Side-chain replacements in a minibinder against a DUF3291 protein

The surface this binder covers is part helix and part loop, and it belongs to a DUF3291 domain-containing protein from Actinomycetes. The minibinder, 86 residues long, meets it with several strands and a helix. Every structure and change in binding described here is a prediction, and none has been measured.

Target sequence: MTGPAVDSDAEAMAKNHLAQLNVGRLRYPFGSGEAEEFIAALDPINALVDRAPGFVWRLTGVGGKDSAAIDPDEDLVTNLTVWESREAMWEFTYRAEHREFLQRRREWFQPQNEASTVLWWIPAGHIPTPLEGRDRLFRLRESGPTPEAFSFGQHFEPVTTQLAAL

Starting binder: GEVLGISMKEVRRAGEIWYQVDVKYKWESDYEDDEKVVEEQVKEIVLEYVGKDFDLEDIEAVMVTEAIYDLDNKIARFRVYVLVKQ

Predicted complex (target, then binder):
Amino acid sequence: MTGPAVDSDAEAMAKNHLAQLNVGRLRYPFGSGEAEEFIAALDPINALVDRAPGFVWRLTGVGGKDSAAIDPDEDLVTNLTVWESREAMWEFTYRAEHREFLQRRREWFQPQNEASTVLWWIPAGHIPTPLEGRDRLFRLRESGPTPEAFSFGQHFEPVTTQLAAL
Amino acid sequence: GEVLGISMKEVRRAGEIWYQVDVKYKWESDYEDDEKVVEEQVKEIVLEYVGKDFDLEDIEAVMVTEAIYDLDNKIARFRVYVLVKQ
Repeated sequence: MTGPAVDSDAEAMAKNHLAQLNVGRLRYPFGSGEAEEFIAALDPINALVDRAPGFVWRLTGVGGKDSAAIDPDEDLVTNLTVWESREAMWEFTYRAEHREFLQRRREWFQPQNEASTVLWWIPAGHIPTPLEGRDRLFRLRESGPTPEAFSFGQHFEPVTTQLAAL
Repeated sequence: GEVLGISMKEVRRAGEIWYQVDVKYKWESDYEDDEKVVEEQVKEIVLEYVGKDFDLEDIEAVMVTEAIYDLDNKIARFRVYVLVKQ
């Protein structure tokens, strides 16, 4: 006879949060009128994300300025957020207000010649760093999507719960 | 231009049906703003591709979530999400 079903999978998934990092290089120098439009547009978006169902945490700074580059290029913008689930992040990302903001990205950012967005699972309560996220982005660029670093179009389940039991 | 590859899959989120359309596109001309022109060309290609299966008036949103450019070879890869009215 088969053994009993495992009841803990839903609880294990609830113990993982989704991290998202994206990077972009400004088309115009920081401080220009065009870059100022981007900065001004961030405030209402950040207010929306702060109230979004399933939002956990975001990297903060003055209009995104403190999300600036890990390297010496001051024109590199980093966005880093944490969500309770893919569904929560998806619902926010594709809301009309955020879609209108995303549509304007060409006005503010240079074209990307490689992947610029990465997702990965973290234990709930962990706060990721920009360096952690850039490492995941490097992994995605080098190896393509994996359970440890993937893009928005992939569906990977949290693996961290199984690893945490070690 | 030339579509080097195009594919679509259904993505169901929060009671909505989205279609993820991935496009590899090669353009030929030099434009003053290549990115703007190419993105508009790709959106049009995506709408024509999706329109084979759905009425275009039922399309509520078109959102480019990733665009990766090889400007020297005039090739771009796009990931586009299309929301279709339920």

Each trial alters the baseline, meaning the best design so far, and is compared with it. Replacements are always in the binder.

Is K36->D a predicted upgrade or a downgrade for binding? A downgrade. In the baseline, K36 of the first helix lies against target R106. Aspartate might seem a natural partner for arginine, but the variant cannot be placed reliably on the target. The long lysine chain may supply a contact that the short acid cannot.

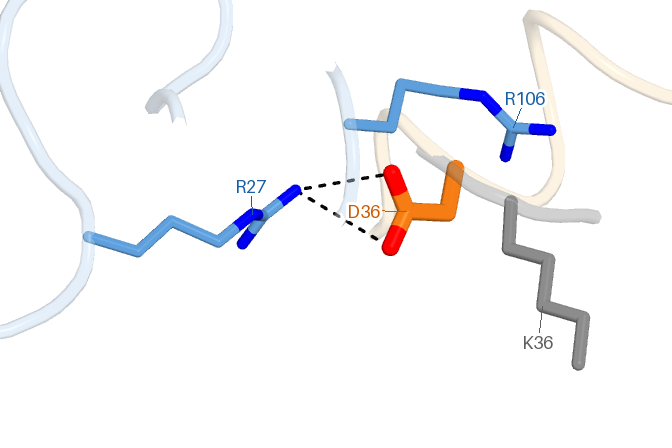
K36->D near target R27 and R106, with the old side chain gray, the new one orange and target residues blue. Dashes in these pictures mark polar contacts in a single prediction; the text counts only contacts that most of the models share.

How should A61->E rank against the baseline in modelled binding? About level, so alanine stays. A61, on the third strand, rests against target R99. Glutamate keeps that contact and adds a salt bridge, whose benefit may be offset by the cost of restraining a flexible side chain and stripping away its water.

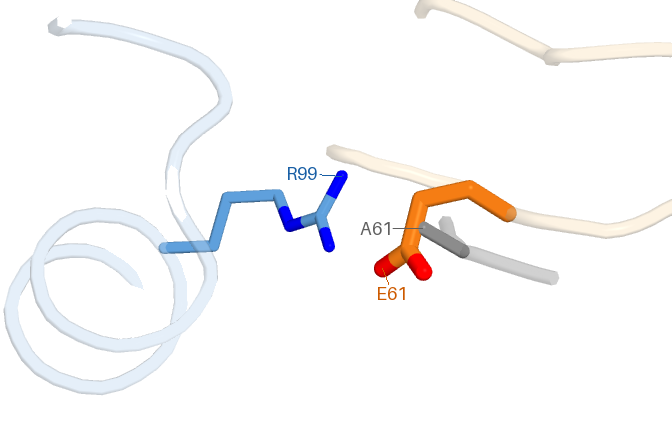
A61->E beside target R99.

With Q20->T, is binding predicted to drop? Yes. Q20, on the second strand, only grazes target G153, and the threonine variant has no dependable bound structure. So slight a contact does not explain the loss.

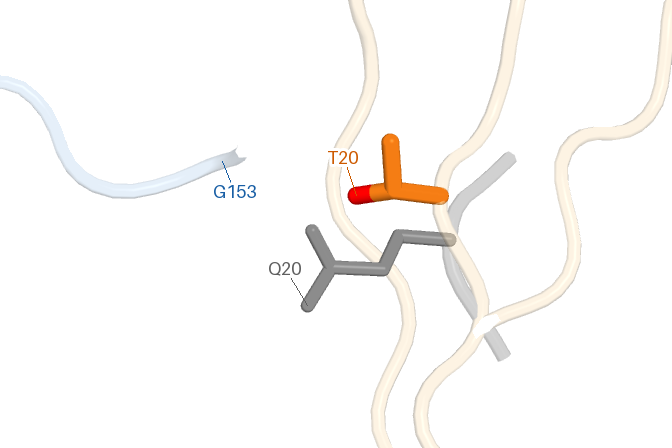
Q20->T with target G153.

Does E66->Y make the modelled association less stable? Yes, much less. E66, on the third strand, just brushes target A115 and S116, and with tyrosine the binder's placement becomes uncertain. A bulky ring may fit poorly here, though the contacts leave the cause open.

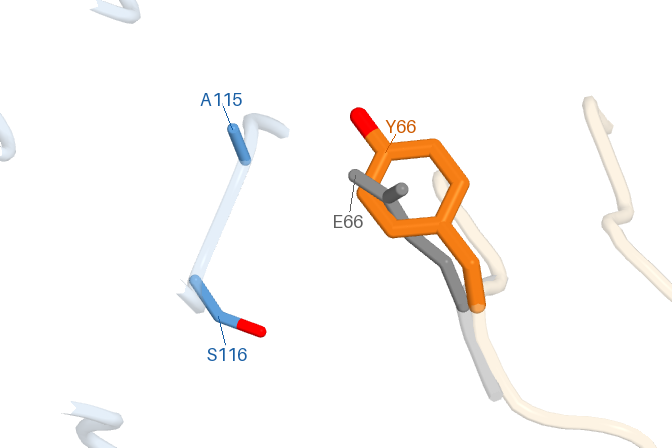
E66->Y laid onto the baseline's pose, with target A115 and S116.

Is A61->V a predicted gain, loss or wash? A large loss. Alanine's contact with target R99 gives way to a complex that cannot be modelled with confidence. Since the larger glutamate is tolerated, size alone is an unlikely cause. Valine's nonpolar branch, close to the backbone, may sit badly beside the arginine.

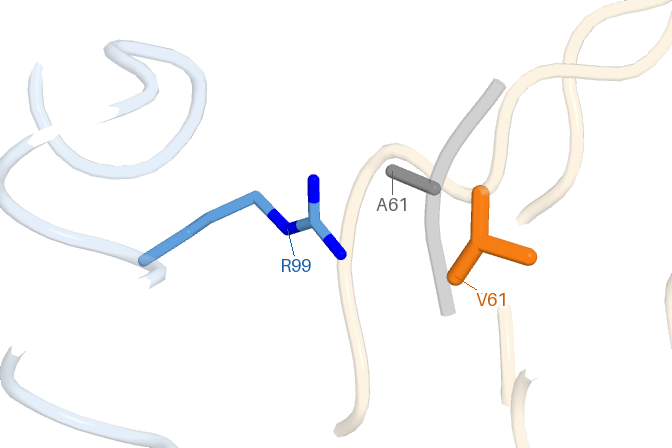
A61->V beside target R99.

Is the K9->Q variant expected to bind more tightly than the baseline? No, about as tightly, and it is not adopted. K9, on the first strand, donates a hydrogen bond to the backbone of target G153, while glutamine finds no lasting partner. That bond appears to contribute little.

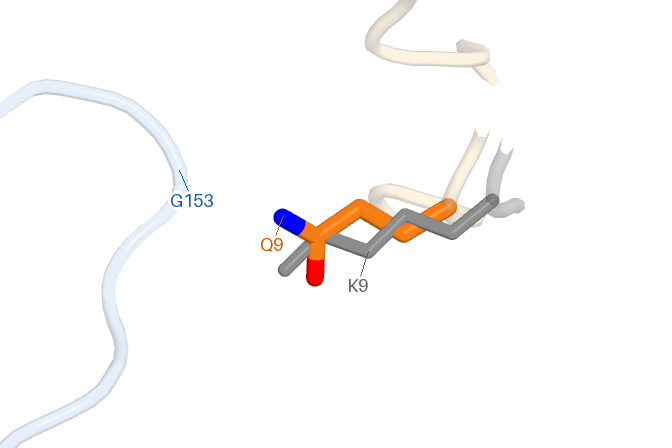
K9->Q with target G153.

Does E39->M + R79->K come out as a computed upgrade or a downgrade? A severe downgrade. E39, in the first helix, lies against target R106 and forms a salt bridge with it, while R79, on the fourth strand, hydrogen-bonds to target S151. No trustworthy arrangement emerges for the variant. Methionine cannot pair charges and lysine has fewer hydrogen-bonding options than arginine, so either replacement could be responsible.

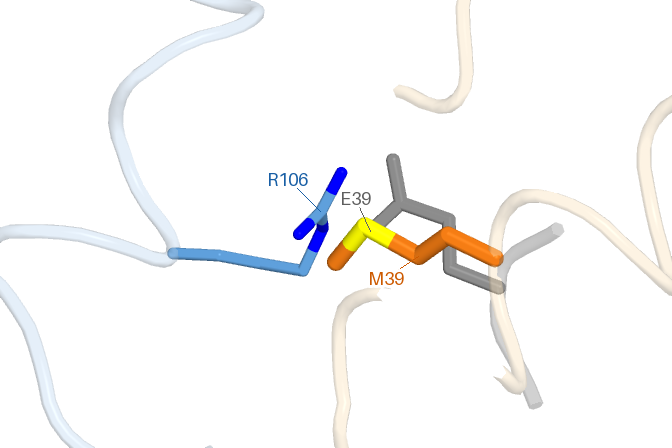
E39->M laid onto the baseline's pose, with target R106.

Where does E35->V rank in predicted binding? Below the baseline. E35, also in the first helix, forms a salt bridge with target R27 and leans on target P111. The variant's contacts are uncertain, but valine has no charge to offer and is generally less at home in a helix, and both could count against it.

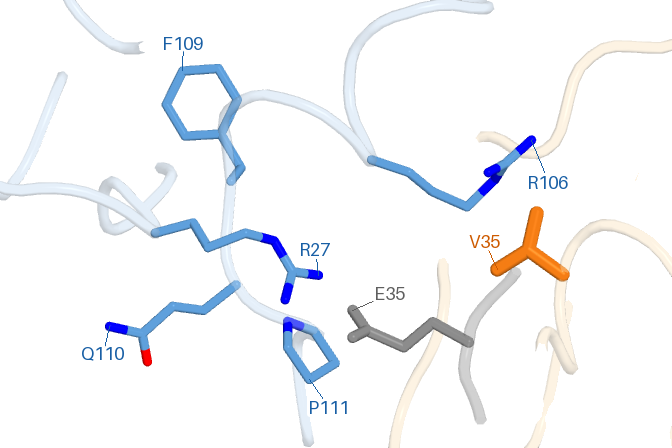
E35->V laid onto the baseline's pose, among target R27, R106, F109, Q110 and P111.

Suppose A67->T is introduced: is binding predicted to drop? No, it stays about level, and the baseline is unchanged. Alanine and threonine alike only skim target Q112 from the third strand, so the added hydroxyl and methyl seem to find nothing useful to do.

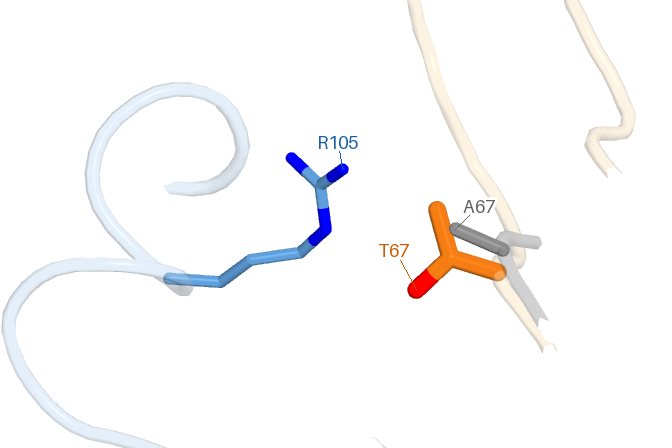
A67->T with target R105.

Does V11->E destabilize the predicted complex? No, it makes it more stable, and this variant becomes the baseline. V11, on the first strand, sits against target W90. Glutamate preserves that contact and adds a salt bridge to target R86. Its carbon stem probably serves the tryptophan ring while its charged tip serves the arginine.

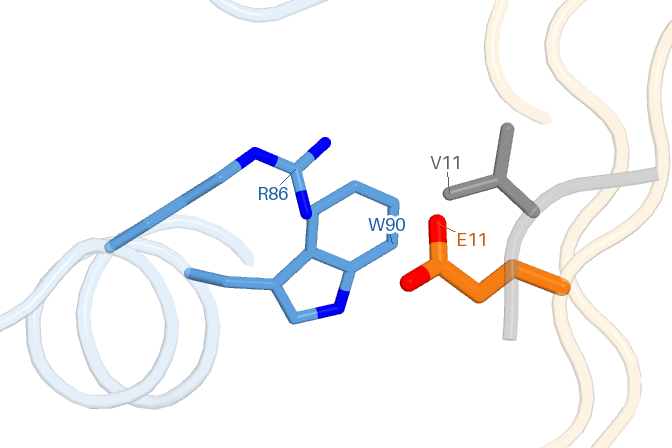
V11->E with target R86 and W90.

What is the prediction for I68->V + L83->M: gain, loss or wash? A wash, and neither is carried forward. On the third strand, valine covers target N113 and E114 as isoleucine does. On the fourth, L83 has a glancing contact with target R99, and methionine makes no consistent one. Binder E11 picks up a hydrogen bond to target H155, with no evident net benefit.

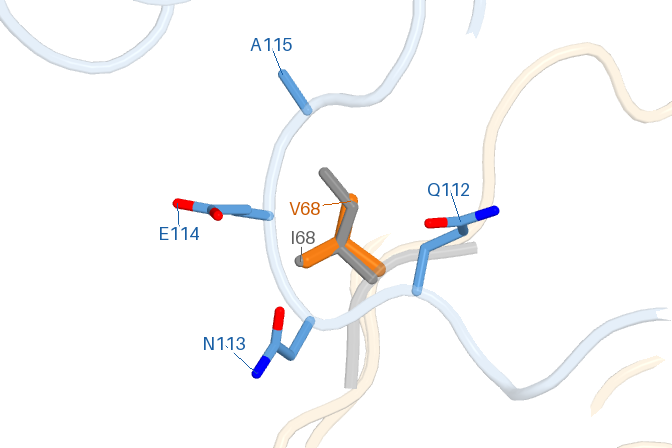
I68->V alongside target Q112, N113, E114 and A115.

For modelled binding, is E39->W an upgrade or a downgrade? A steep downgrade. The binder's helix gives up the acid that pairs with target R106, and the variant finds no convincing way to dock. This time position 39 changes alone. Both variants with an uncharged residue here fare badly, suggesting that the charge matters, although tryptophan's bulk may add to the harm.

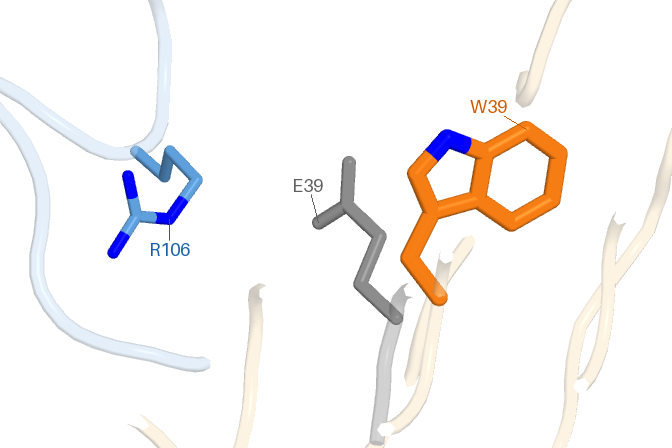
E39->W beside target R106.

How does R13->F + M63->I rank in computed binding? Above the baseline, and both replacements are kept. R13, on the first strand, touches target W90 and forms salt bridges with target E87 and E91, but sits near the like charge of target R86. Phenylalanine instead nestles against target E87, W90 and F152. On the third strand, M63 contacts target Y94 and R99, whereas isoleucine retains only Y94.

The neighbors shift too. Binder E16 gains a salt bridge to target R95, binder W18 moves from target Y94 to R95, binder T65 reaches target W90, and binder A61 loses touch with target R99. Trading charge repulsion for aromatic packing is a plausible reason for the gain, but neither replacement can be credited alone.

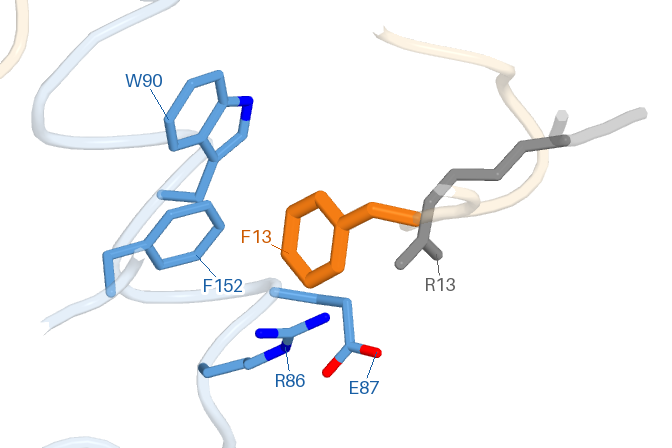
R13->F with the old binder laid onto the new pose, among target R86, E87, W90 and F152.

Is the association expected to be less stable with E66->L + Y69->T? Yes, far less. Both sit on the third strand, where E66 scarcely reaches target A115, while Y69 lies on target P111 and makes a backbone-to-backbone hydrogen bond with target Q112. How the variant would sit is unclear. Losing the ring against proline could loosen this pairing, but replacing E66 alone with tyrosine is also very costly, so the blame cannot be assigned.

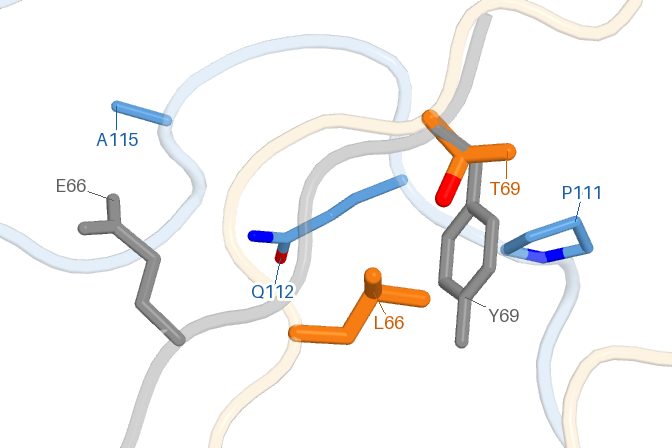
E66->L + Y69->T laid onto the baseline's pose, with target P111, Q112 and A115.

And A61->D: a modelled gain, loss or wash? A gain, making it the new baseline. Alanine at this stage has no persistent contact, whereas aspartate forms salt bridges with both target R95 and R99. A compact acid seems to suit these arginines better than nonpolar valine or the more flexible glutamate. Those two trials use an earlier baseline, however, so the comparison is indirect.

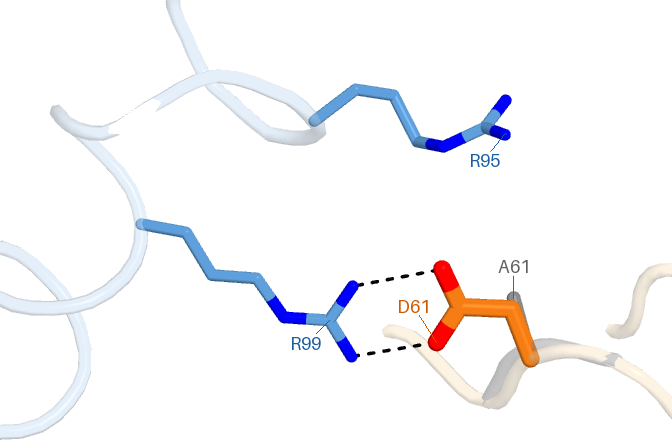
A61->D with target R95 and R99.

Is F13->Y + E35->D predicted to bind more tightly than the baseline? No, less tightly. Binder F13 contacts target R86, W90 and F152, and tyrosine loses F152. In the helix, aspartate keeps the salt bridge to target R27 and the contact with P111, but no longer reaches R106. Binder I63 also slips off target W90. The added hydroxyl, the shorter acid or both may be responsible.

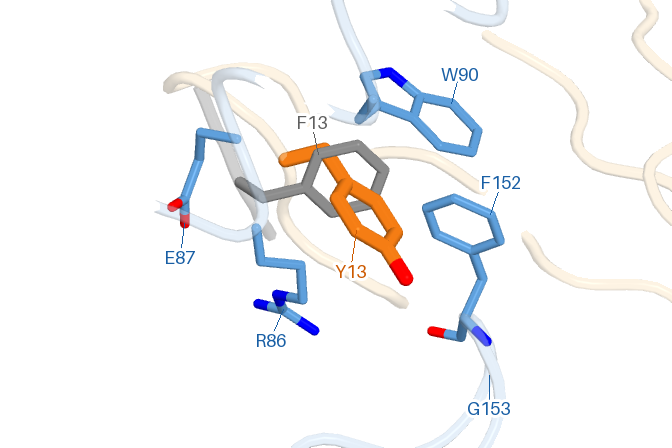
F13->Y among target R86, E87, W90, F152 and G153.

Which design comes out best overall? The one carrying V11->E + R13->F + A61->D + M63->I. Its predicted binding is far better than that of the starting binder, and its interface is modelled with confidence.

Final binder: GEVLGISMKEERFAGEIWYQVDVKYKWESDYEDDEKVVEEQVKEIVLEYVGKDFDLEDIEDVIVTEAIYDLDNKIARFRVYVLVKQ

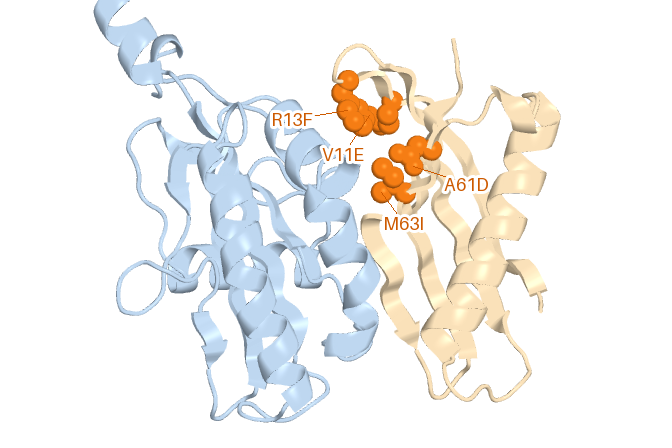
The whole final complex, with the target pale blue, the binder pale orange and side chains that differ from the start as orange spheres.

What does this target want from a binder? The predictions favor packing around its aromatic residues, with acids facing the nearby arginines. Binder F13, W18, I63, T65 and Y81 together cover target W90, Y94 and F152. Phenylalanine at 13 and isoleucine at 63 are supported as a pair. Along the target loop from P111 to E114, binder Y69 offers a ring and a backbone hydrogen bond, and position 68 appears to accept either isoleucine or valine.

The favored acids are aspartate at 61 for target R95 and R99, glutamate at 35 for target R27, and glutamates at 11 and 39. The case for those last two rests on their trials, since their salt bridges are not evident in the final model. There, target R106 pairs with binder D33 and rests against binder E35 and K36.

The predictions argue against uncharged replacements at binder positions 35 and 39, aspartate at 36, valine at 61, threonine at 20 and tyrosine at 66. Q20 and E66 hardly touch the target, so a sparse contact is no assurance that a position is free to change.